The target is a DUF3305 domain-containing protein from Rhodospirillales: MEALTEGAGAARLRVGVVLERTVSAGPWAATEWRVTDLIIGGGPEAAPQTLAAGPGWERLYAGNLEIQLFRDAIAGYLHNLGSAQPVVYVILRPDEEGDGMHPFHLTVCPVDAQDYLVGGAEVVETVAMPAAIRAWLQAFIDRHPRPEPFRKRRQTAKTATTDEAANGGGPQACGVAREGRR

The starting design is a 73-residue minibinder: VSERWRRNINQIKRKMRRRSKNPEELEEAEEDYLDYLDKNLDPGSEEYQFLRREAKKFVKEYRAELERRAAAQ

Predicted starting complex, target first:
């Protein structure tokens, strides 16, 4: 895959987002949105563009976003990768005018995605994680192993328990215990 | 199921805000929406009951907001 411009383990990945909306007729009919595809490496800068349409549905290219990885979120990334179906989270935000929505944020960390549910206006969509993103995420994790505290490897060091300040490396921003998707 | 219903009601709230700039327009939008629900969903269904409850709750809150705006000029 030559679409990735940085080497394995890069912290950022440009991704184009393809959405599909479906709607019944009528002024109160709900519009259903889903992410149908991700364009690894990104797509054109001009967006949005209708890609296909038919009765009651439209597929559109919604533009580019960047997935950014953080070392302190690796526990969340591992939780995602270990699930039955790893996903990419796509946060949609209402357009200022009309009934449309646009992608606002991409993440592979479940805890990061959950923070967007607080306001009620954003919609958190998931899409099956493409193999290229899975490989990229794994390479990042492999390049940034979590430090092991020396005190945890030495059980006799318990007599100096206050030195647990070197109990480092555990991610703080993305913990598996708060995962609501089980 | 519950997530789909929450997404639905959030869209309805946005449509009501867009259509309703004063309490009179909000009352009209509410009546129109409730009529839509009666025509398109079984009144005994959980989906109907959820959407109706949440819509009425939102209308009460938004009417109060519109009245505060009118009082502030």
């Amino acid at each position: 895959m030559e679409a990735l411009t940085e080497g394995a383990g890069a912290a950022r990945l440009r991704v184009g987002v393809v959405l599909e909306r479906t709607v019944s007729a009528g002024p109160w009919a709900a519009t259903e949105w889903r992410v149908t595809d991700l364009i690894i490496g990104g797509g054109p800068e001009a967006a949005p563009q209708t890609l296909a349409a038919g009765p009651g549905w439209e597929r559109l290219y919604a533009g580019n976003l960047e997935i950014q990885l953080f070392r302190d979120a690796i526990a969340g990334y591992l939780h995602n990768l270990g699930s039955a179906q790893p996903v990419v989270y796509v946060i949609l935000r209402p357009d200022e005018e009309g009934d449309g929505m646009h992608p606002f944020h991409l993440t592979v960390c479940p805890v990061d995605a959950q923070d967007y549910l607080v306001g009620g206006a954003e919609v958190v969509e998931t899409v099956a994680m493409p193999a290229a993103i899975r490989a990229w995420l794994q390479a990042f994790i492999d390049r940034h192993p979590r430090p092991e505290p020396f005190r945890k490897r030495r059980q006799t060091a318990k007599t100096a328990t206050t030195d647990e300040a070197a109990n480092g490396g555990g991610p703080q921003a993305c913990g598996v215990a708060r995962e609501g998707r089980r | 199921v519950s997530e789909r219903w929450r997404r639905n009601i959030n869209q309805i709230k946005r449509k009501m805000r867009r259509r309703s700039k004063n309490p009179e327009e909000l009352e009209e939008a509410e009546e129109d929406y409730l009529d839509y629900l009666d025509k398109n969903l079984d009144p005994g269904s959980e989906e109907y009951q959820f959407l109706r409850r949440e819509a009425k709750k939102f209308v009460k809150e938004y009417r109060a907001e519109l009245e505060r705006r009118a009082a502030a000029q």

The site takes in a target loop from Ala25 to Ala30, the strand residues Thr31 and Glu32, an acidic stretch from Pro94 to Asp99, and Leu117 together with Gly120 to Glu125. The binder's first helix runs across these segments, with several arginines near the acidic side chains. Target Trp28 meets both the first helix (binder Ile12, Lys15, Met16 and Arg19) and the second (binder Ala29, Asp32, Tyr33 and Tyr36).

All structures and binding effects here come from computation, not experiment. Each step mutates the working design, the best binder so far, and is judged against it.

## Step 1: M16G, R18K, R19E

Together, M16G, R18K and R19E are predicted to weaken binding. Binder Met16 and Arg19 pack against target Trp28, while binder Arg18 pairs with target Asp99 and hydrogen-bonds to the Gly98 backbone. The variant has no reliable pose, so its contacts are unknown. Glycine removes a side chain and glutamate brings negative charge toward an acidic region, and either could contribute.

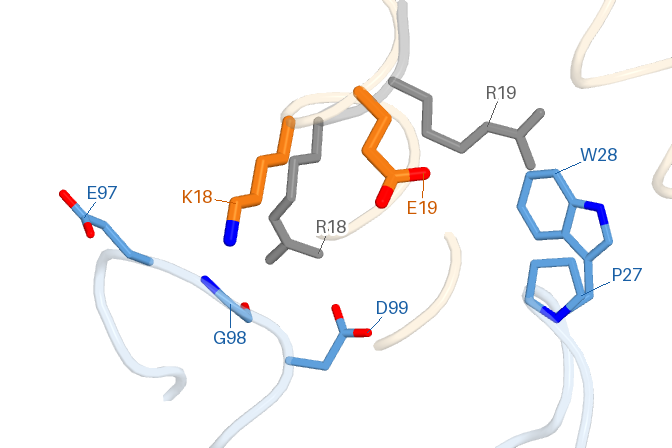
R18K and R19E are overlaid on the earlier pose near target Trp28 and Asp99, with old side chains in gray, new ones in orange and target residues in blue. Each close-up shows one of several predicted models, with close polar atoms joined by dashes; the text goes by what most predictions agree on, which may be fewer bonds.

## Step 2: M16L, R18A, A29G

Predicted affinity is lower with M16L, R18A and A29G. Leucine keeps position 16 hydrophobic, but alanine cannot replace the salt bridge from binder Arg18 to target Asp99. Glycine at 29 removes a methyl group beside target Trp28 and tends to loosen helices. The placement is uncertain, and these effects cannot be separated.

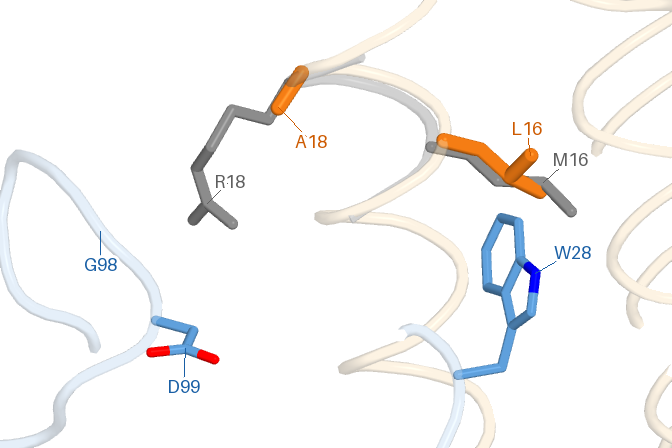
R18A and M16L are shown with target Trp28, Gly98 and Asp99.

## Step 3: Y33I

Y33I alone is predicted to be severely damaging. Binder Tyr33, in the second helix, packs against target Trp28, and the isoleucine variant cannot be placed with confidence. Isoleucine is hydrophobic too, but it branches right next to the backbone, a shape that may fit poorly here.

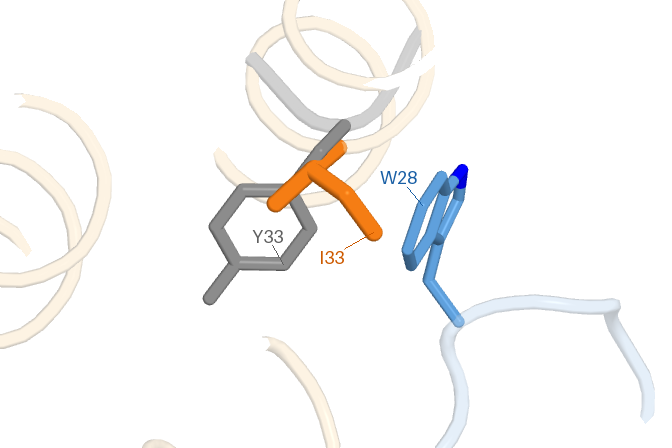
Y33I is overlaid on the earlier pose beside target Trp28.

## Step 4: Q11N, R18Q

The pair Q11N and R18Q is predicted to destabilize the complex. Binder Gln11 packs on target Ala30 and Thr31 and hydrogen-bonds to the Thr31 backbone. Asparagine offers the same amide on a shorter stalk and may fall short, while glutamine at 18 has no charge for target Asp99. No dependable pose is available to test either idea.

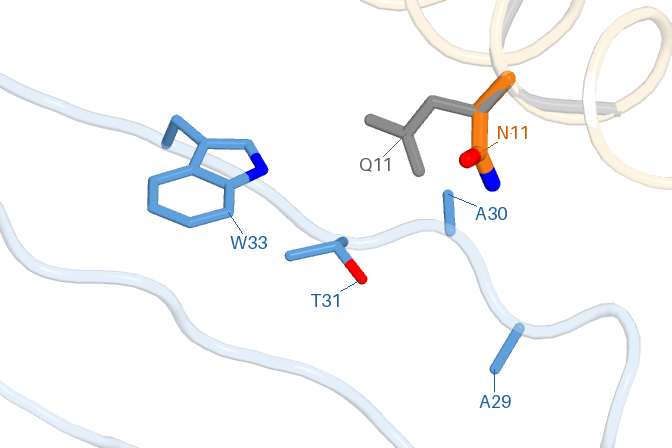
Q11N is overlaid on the earlier pose near target Ala30 and Thr31.

## Step 5: I12L, K15E

Combining I12L with K15E is predicted to be harmful, and the binding mode becomes unclear. Binder Ile12 and Lys15 both touch target Trp28. The lysine also lies against target Asp99 and hydrogen-bonds to the backbone of target Pro27 and Ala29. Glutamate cannot donate those bonds and could repel Asp99, although the reshaped side chain at 12 may also matter.

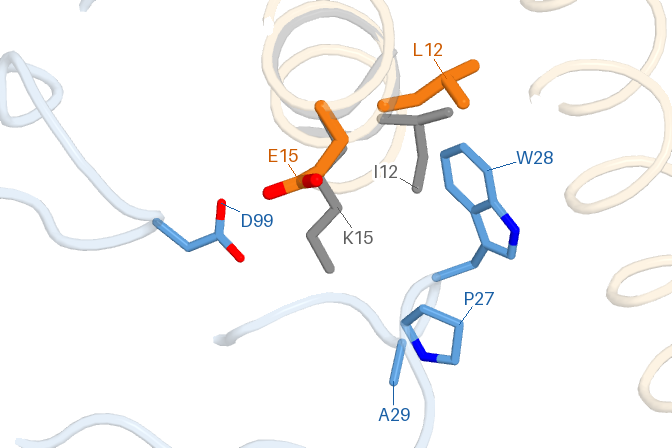
K15E and I12L are overlaid on the earlier pose near target Pro27, Trp28, Ala29 and Asp99.

## Step 6: R4Y, M16Y

With R4Y and M16Y, predicted affinity is much lower. Binder Arg4 only grazes target Glu32, whereas binder Met16 rests on target Trp28. A rigid ring replacing flexible methionine might crowd the tryptophan, and the lost charge at 4 could add to the cost. The model gives no trustworthy arrangement to check.

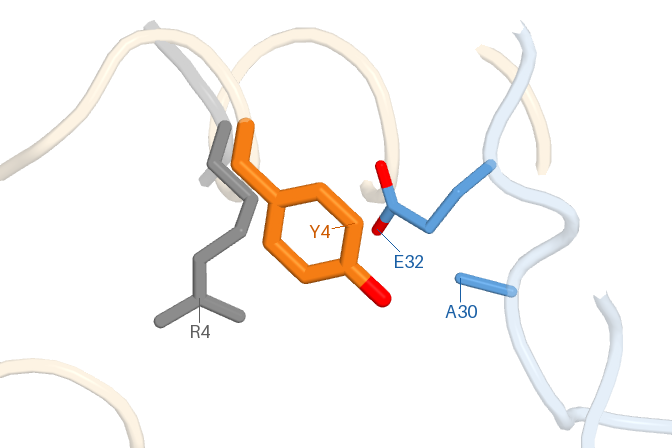
R4Y is overlaid on the earlier pose near target Ala30 and Glu32.

## Step 7: E3Q, Y36W

E3Q with Y36W is predicted to strengthen binding. Binder Glu3 has no lasting target contact, but Gln3 hydrogen-bonds to the backbone of target Val124, and it removes a negative charge from the vicinity of target Glu125. Binder Trp36 keeps the tyrosine's packing on target Trp28 and extends it to target Ala29, plausibly through its broader ring. Either mutation could account for the gain, and both enter the working design.

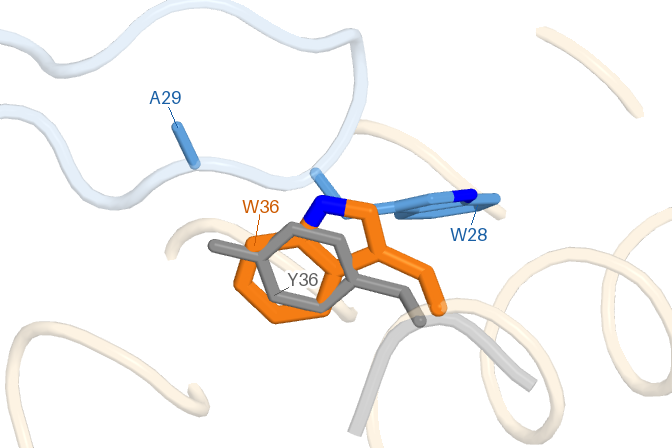
Y36W is shown with target Trp28 and Ala29.

## Step 8: Y33L

Y33L is predicted to be tolerated, with essentially no change in binding. Binder Leu33 packs on target Trp28 as tyrosine does, although neighboring binder Asp32 stops packing there. An aromatic ring therefore seems dispensable. The contrast with isoleucine suggests that branching matters, though step 3 used an earlier background. The working design keeps Tyr33.

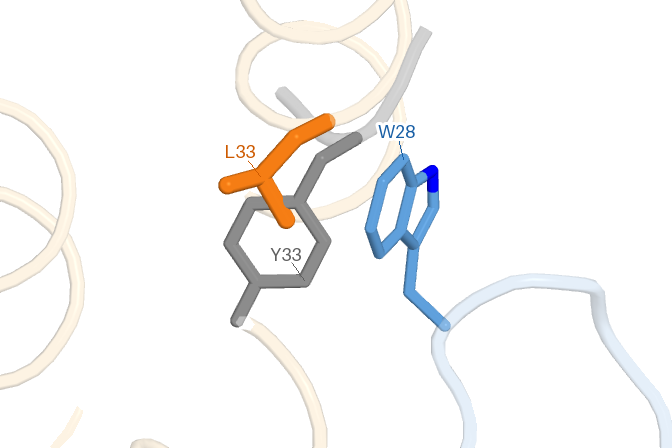
Y33L is shown beside target Trp28.

## Step 9: R7Q, N8E, I12Q

R7Q, N8E and I12Q are predicted to weaken binding sharply, leaving no credible pose. Binder Arg7 packs on target Val123 and pairs with Glu125, binder Asn8 touches target Ala30, and binder Ile12 lies against target Trp28. The mutations make the helix more negative and put a polar amide in place of a hydrophobic contact. No single one can be blamed.

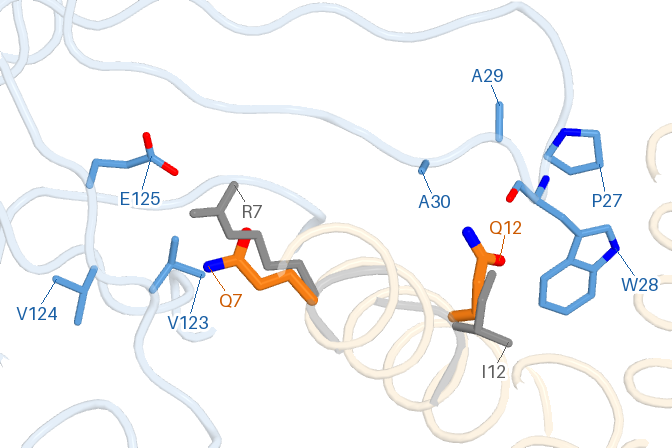
R7Q and I12Q are overlaid on the earlier pose near target Trp28, Val123 and Glu125.

## Step 10: Q11R, A29I

Q11R plus A29I is predicted to be very harmful. Binder Gln11 holds the backbone of target Thr31, and binder Ala29 now only brushes target Trp28. Arginine may be too long for the first role, and isoleucine's branch may sit awkwardly in the second helix. With the pose unresolved, both remain conjectures.

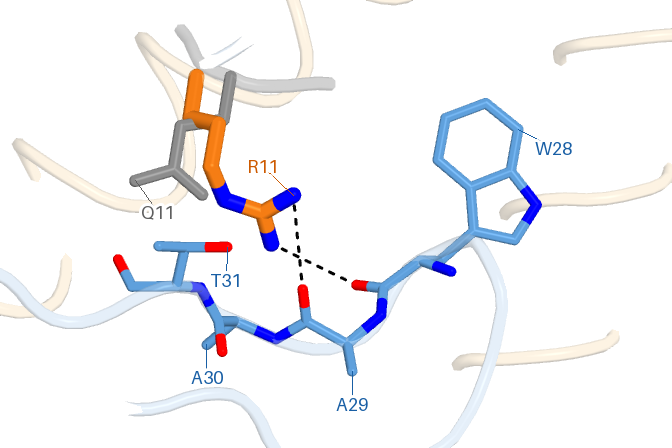
Q11R is shown near target Ala30 and Thr31.

## Step 11: R4H, Q11E, R19Y

Predicted affinity is lower for R4H, Q11E and R19Y, and the docking is uncertain. In the working design, binder Arg4 forms a salt bridge with target Glu32, which a shorter, mostly neutral histidine is unlikely to keep. Glutamate at 11 resembles glutamine in shape but lacks its hydrogen-bond donor, which may matter at the target Thr31 backbone. Tyrosine at 19 also replaces a flexible, charged neighbor of target Trp28.

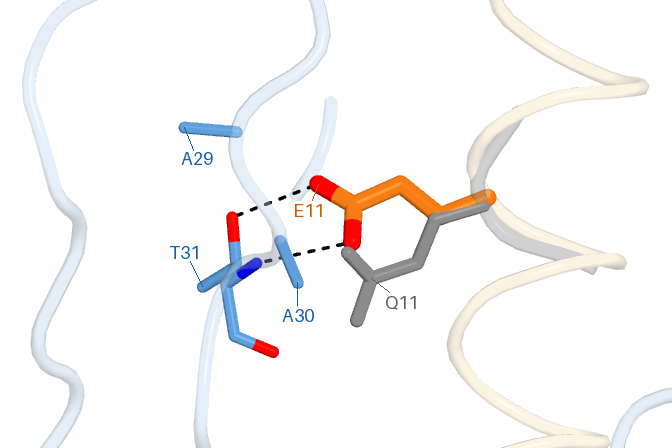
Q11E is shown near target Ala29, Ala30 and Thr31.

## Step 12: I12M, M16Y, W36L

I12M, M16Y and W36L are predicted to destabilize the complex greatly. All three binder positions pack on target Trp28, and Trp36 also covers target Ala29. No convincing pose emerges, perhaps because the pocket around the tryptophan is reshaped on several sides at once. M16Y has now appeared in two large losses, though never alone.

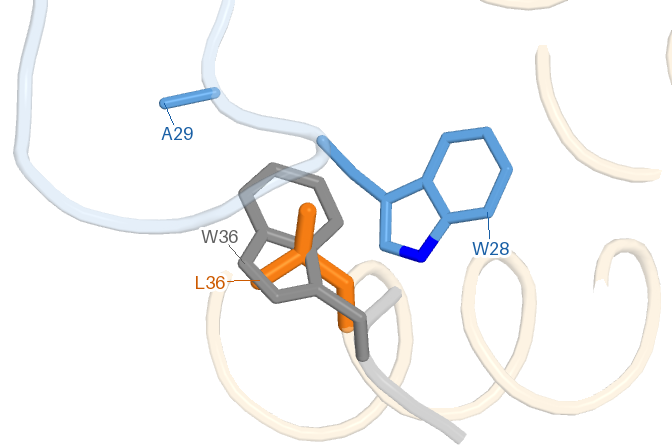
W36L is overlaid on the earlier pose near target Trp28 and Ala29.

## Step 13: R19F

On its own, R19F is predicted to be damaging. Binder Arg19 packs on target Trp28, whereas Phe19 finds no persistent partner. Binder Ala29 moves into contact with Trp28, and binder Arg18 loses its hydrogen bond to target Gly98. An aromatic ring near a tryptophan does not guarantee stacking, and arginine's reach and flexibility probably suit this position better.

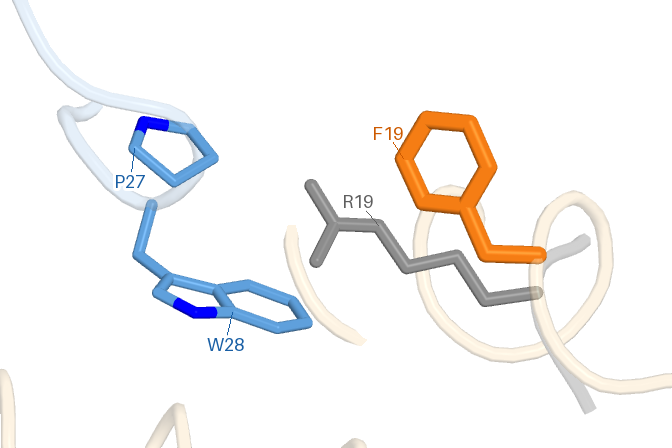
R19F is shown with target Pro27 and Trp28.

## Step 14: K15L, R18E

Predicted affinity is far lower with K15L and R18E. Leucine cannot reproduce the hydrogen bonds from binder Lys15 to the backbone of target Pro27 and Ala29. Glutamate at 18 would face target Asp99 with a like charge in place of a salt bridge. Both are plausible causes, but the variant settles into no clear position.

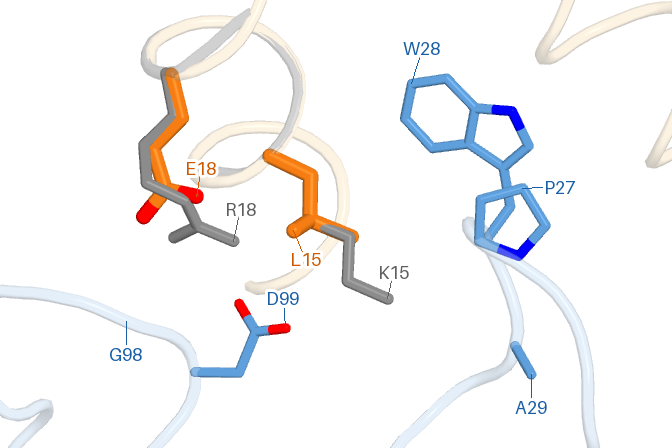
K15L and R18E are overlaid on the earlier pose near target Pro27, Ala29, Gly98 and Asp99.

## Step 15: R7V

R7V is predicted to be advantageous. Binder Val7 keeps the packing on target Val123 but gives up arginine's salt bridge to Glu125. Binder Gln3 now packs on Val123 too, while binder Arg18 loses its hydrogen bond to target Gly98. A compact hydrophobic contact seems to be worth more here than the charge pair, perhaps because exposed salt bridges compete with water. Val7 joins the working design.

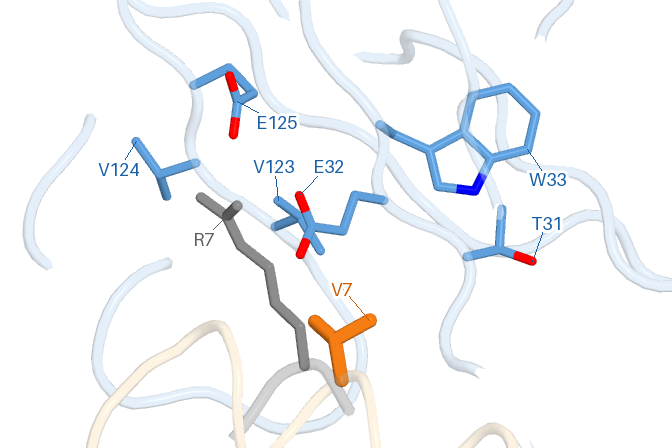
R7V is shown near target Val123, Val124 and Glu125.

## Step 16: N8Y

N8Y is predicted to weaken binding. Like asparagine, binder Tyr8 packs on target Ala30, and it adds a hydrogen bond to the backbone of target Trp28. However, binder Lys15 loses its bond to the backbone of target Ala29. The tyrosine may disturb how lysine meets this loop, so a new contact need not bring a net gain.

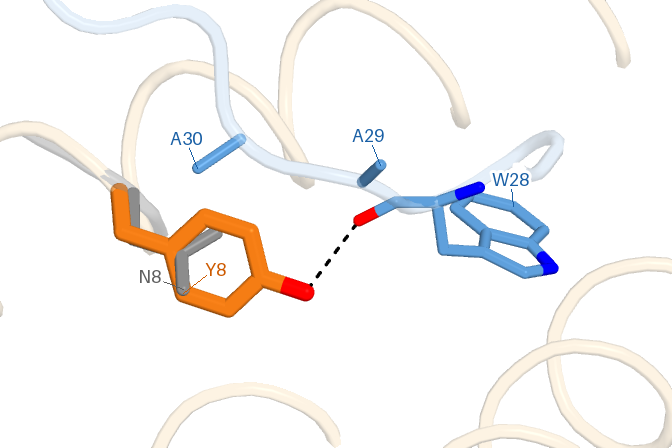
N8Y is shown with target Trp28, Ala29 and Ala30.

## Step 17: M16L, A29Q, Y33L

As a set, M16L, A29Q and Y33L are predicted to stabilize the complex. Both leucines retain packing on target Trp28, and binder Gln29 packs against it where alanine hardly reaches. Binder Arg19 trades its Trp28 contact for a hydrogen bond to the target Pro27 backbone, and binder Trp36 gains packing on Pro27. Meanwhile, binder Lys15 loses its Pro27 bond and binder Asp32 stops packing on Trp28.

The pocket appears to fit the loop better overall. Y33L alone was neutral on an earlier background, but the individual shares here are unknown. All three mutations are carried forward.

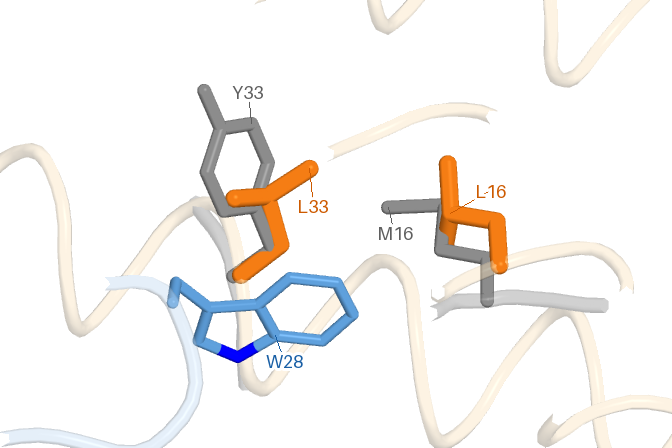
M16L and Y33L are shown beside target Trp28.

## Step 18: N8Y, K15R, N22T

N8Y, K15R and N22T together are predicted to be helpful. Binder Tyr8 again bonds to the target Trp28 backbone, and now packs on target Ala29 as well as Ala30. Binder Arg15 keeps lysine's Trp28 packing and Ala29 bond, adding hydrogen bonds to the Pro27 and Trp28 backbone and a salt bridge to target Asp99. Position 22, in a binder loop, has no stable target contact before or after.

Arginine's broad, donor-rich tip may accommodate Tyr8 better than lysine does in step 16. This remains an inference, since the background has changed and K15R is never tested alone. All three mutations are kept.

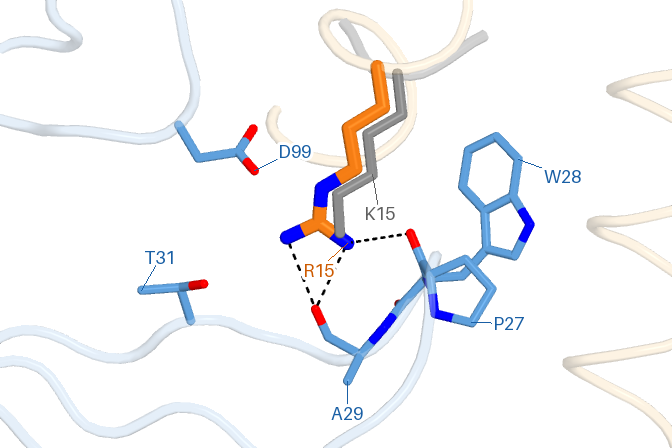
K15R is shown with target Pro27, Trp28, Ala29 and Asp99.

## The resulting design

The best design overall is the product of step 18: VSQRWRVYINQIKRRLRRRSKTPEELEEQEEDLLDWLDKNLDPGSEEYQFLRREAKKFVKEYRAELERRAAAQ

It carries E3Q, R7V, N8Y, K15R, M16L, N22T, A29Q, Y33L and Y36W. Its predicted affinity is much higher than that of the starting design, and its interface is modelled with confidence.

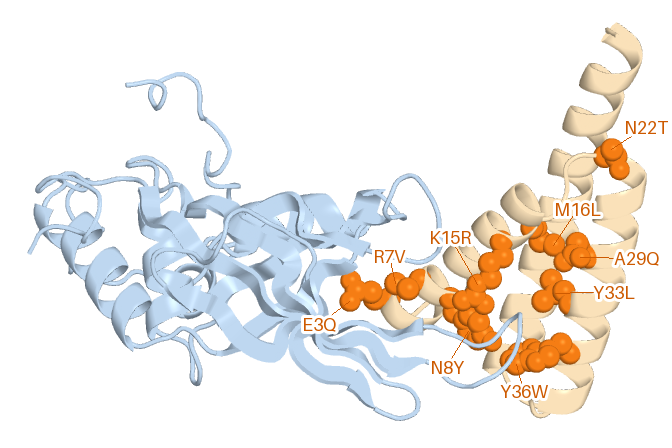
The final complex has the target in pale blue, the binder in pale orange and the side chains that differ from the start as orange spheres.

## What the target wants

The predictions favor a fitted pocket around target Trp28. Binder Ile12, Leu16 and Leu33 supply aliphatic packing, Gln29 adds a longer side chain, Asp32 a hydrogen bond, and Trp36 a broad ring that also covers target Pro27 and Ala29.

Around this pocket, they favor side chains that hydrogen-bond to the target backbone: binder Gln11 to Thr31, Arg15 to Pro27, Trp28 and Ala29, Arg19 to Pro27, and Gln3 to Val124. Binder Arg6 and Asn10 (to Gly120) and Arg14 (to Asp95 and Gly98) do likewise but are never varied. Positive charge suits binder positions 15 and 18, facing target Asp99, and position 4, facing Glu32. At position 7, a small hydrophobic residue against target Val123 is preferred to arginine.

The clearest predicted liabilities are isoleucine at binder position 33 and phenylalanine at 19. Tyrosine at 8 depends on context, losing as a lone mutation but appearing in the best design alongside Arg15. Evidence from combined mutations also argues, less firmly, against tyrosine at 16, against replacing Gln11, Ile12 or Arg18, and against acidic residues on the target-facing side of the first helix.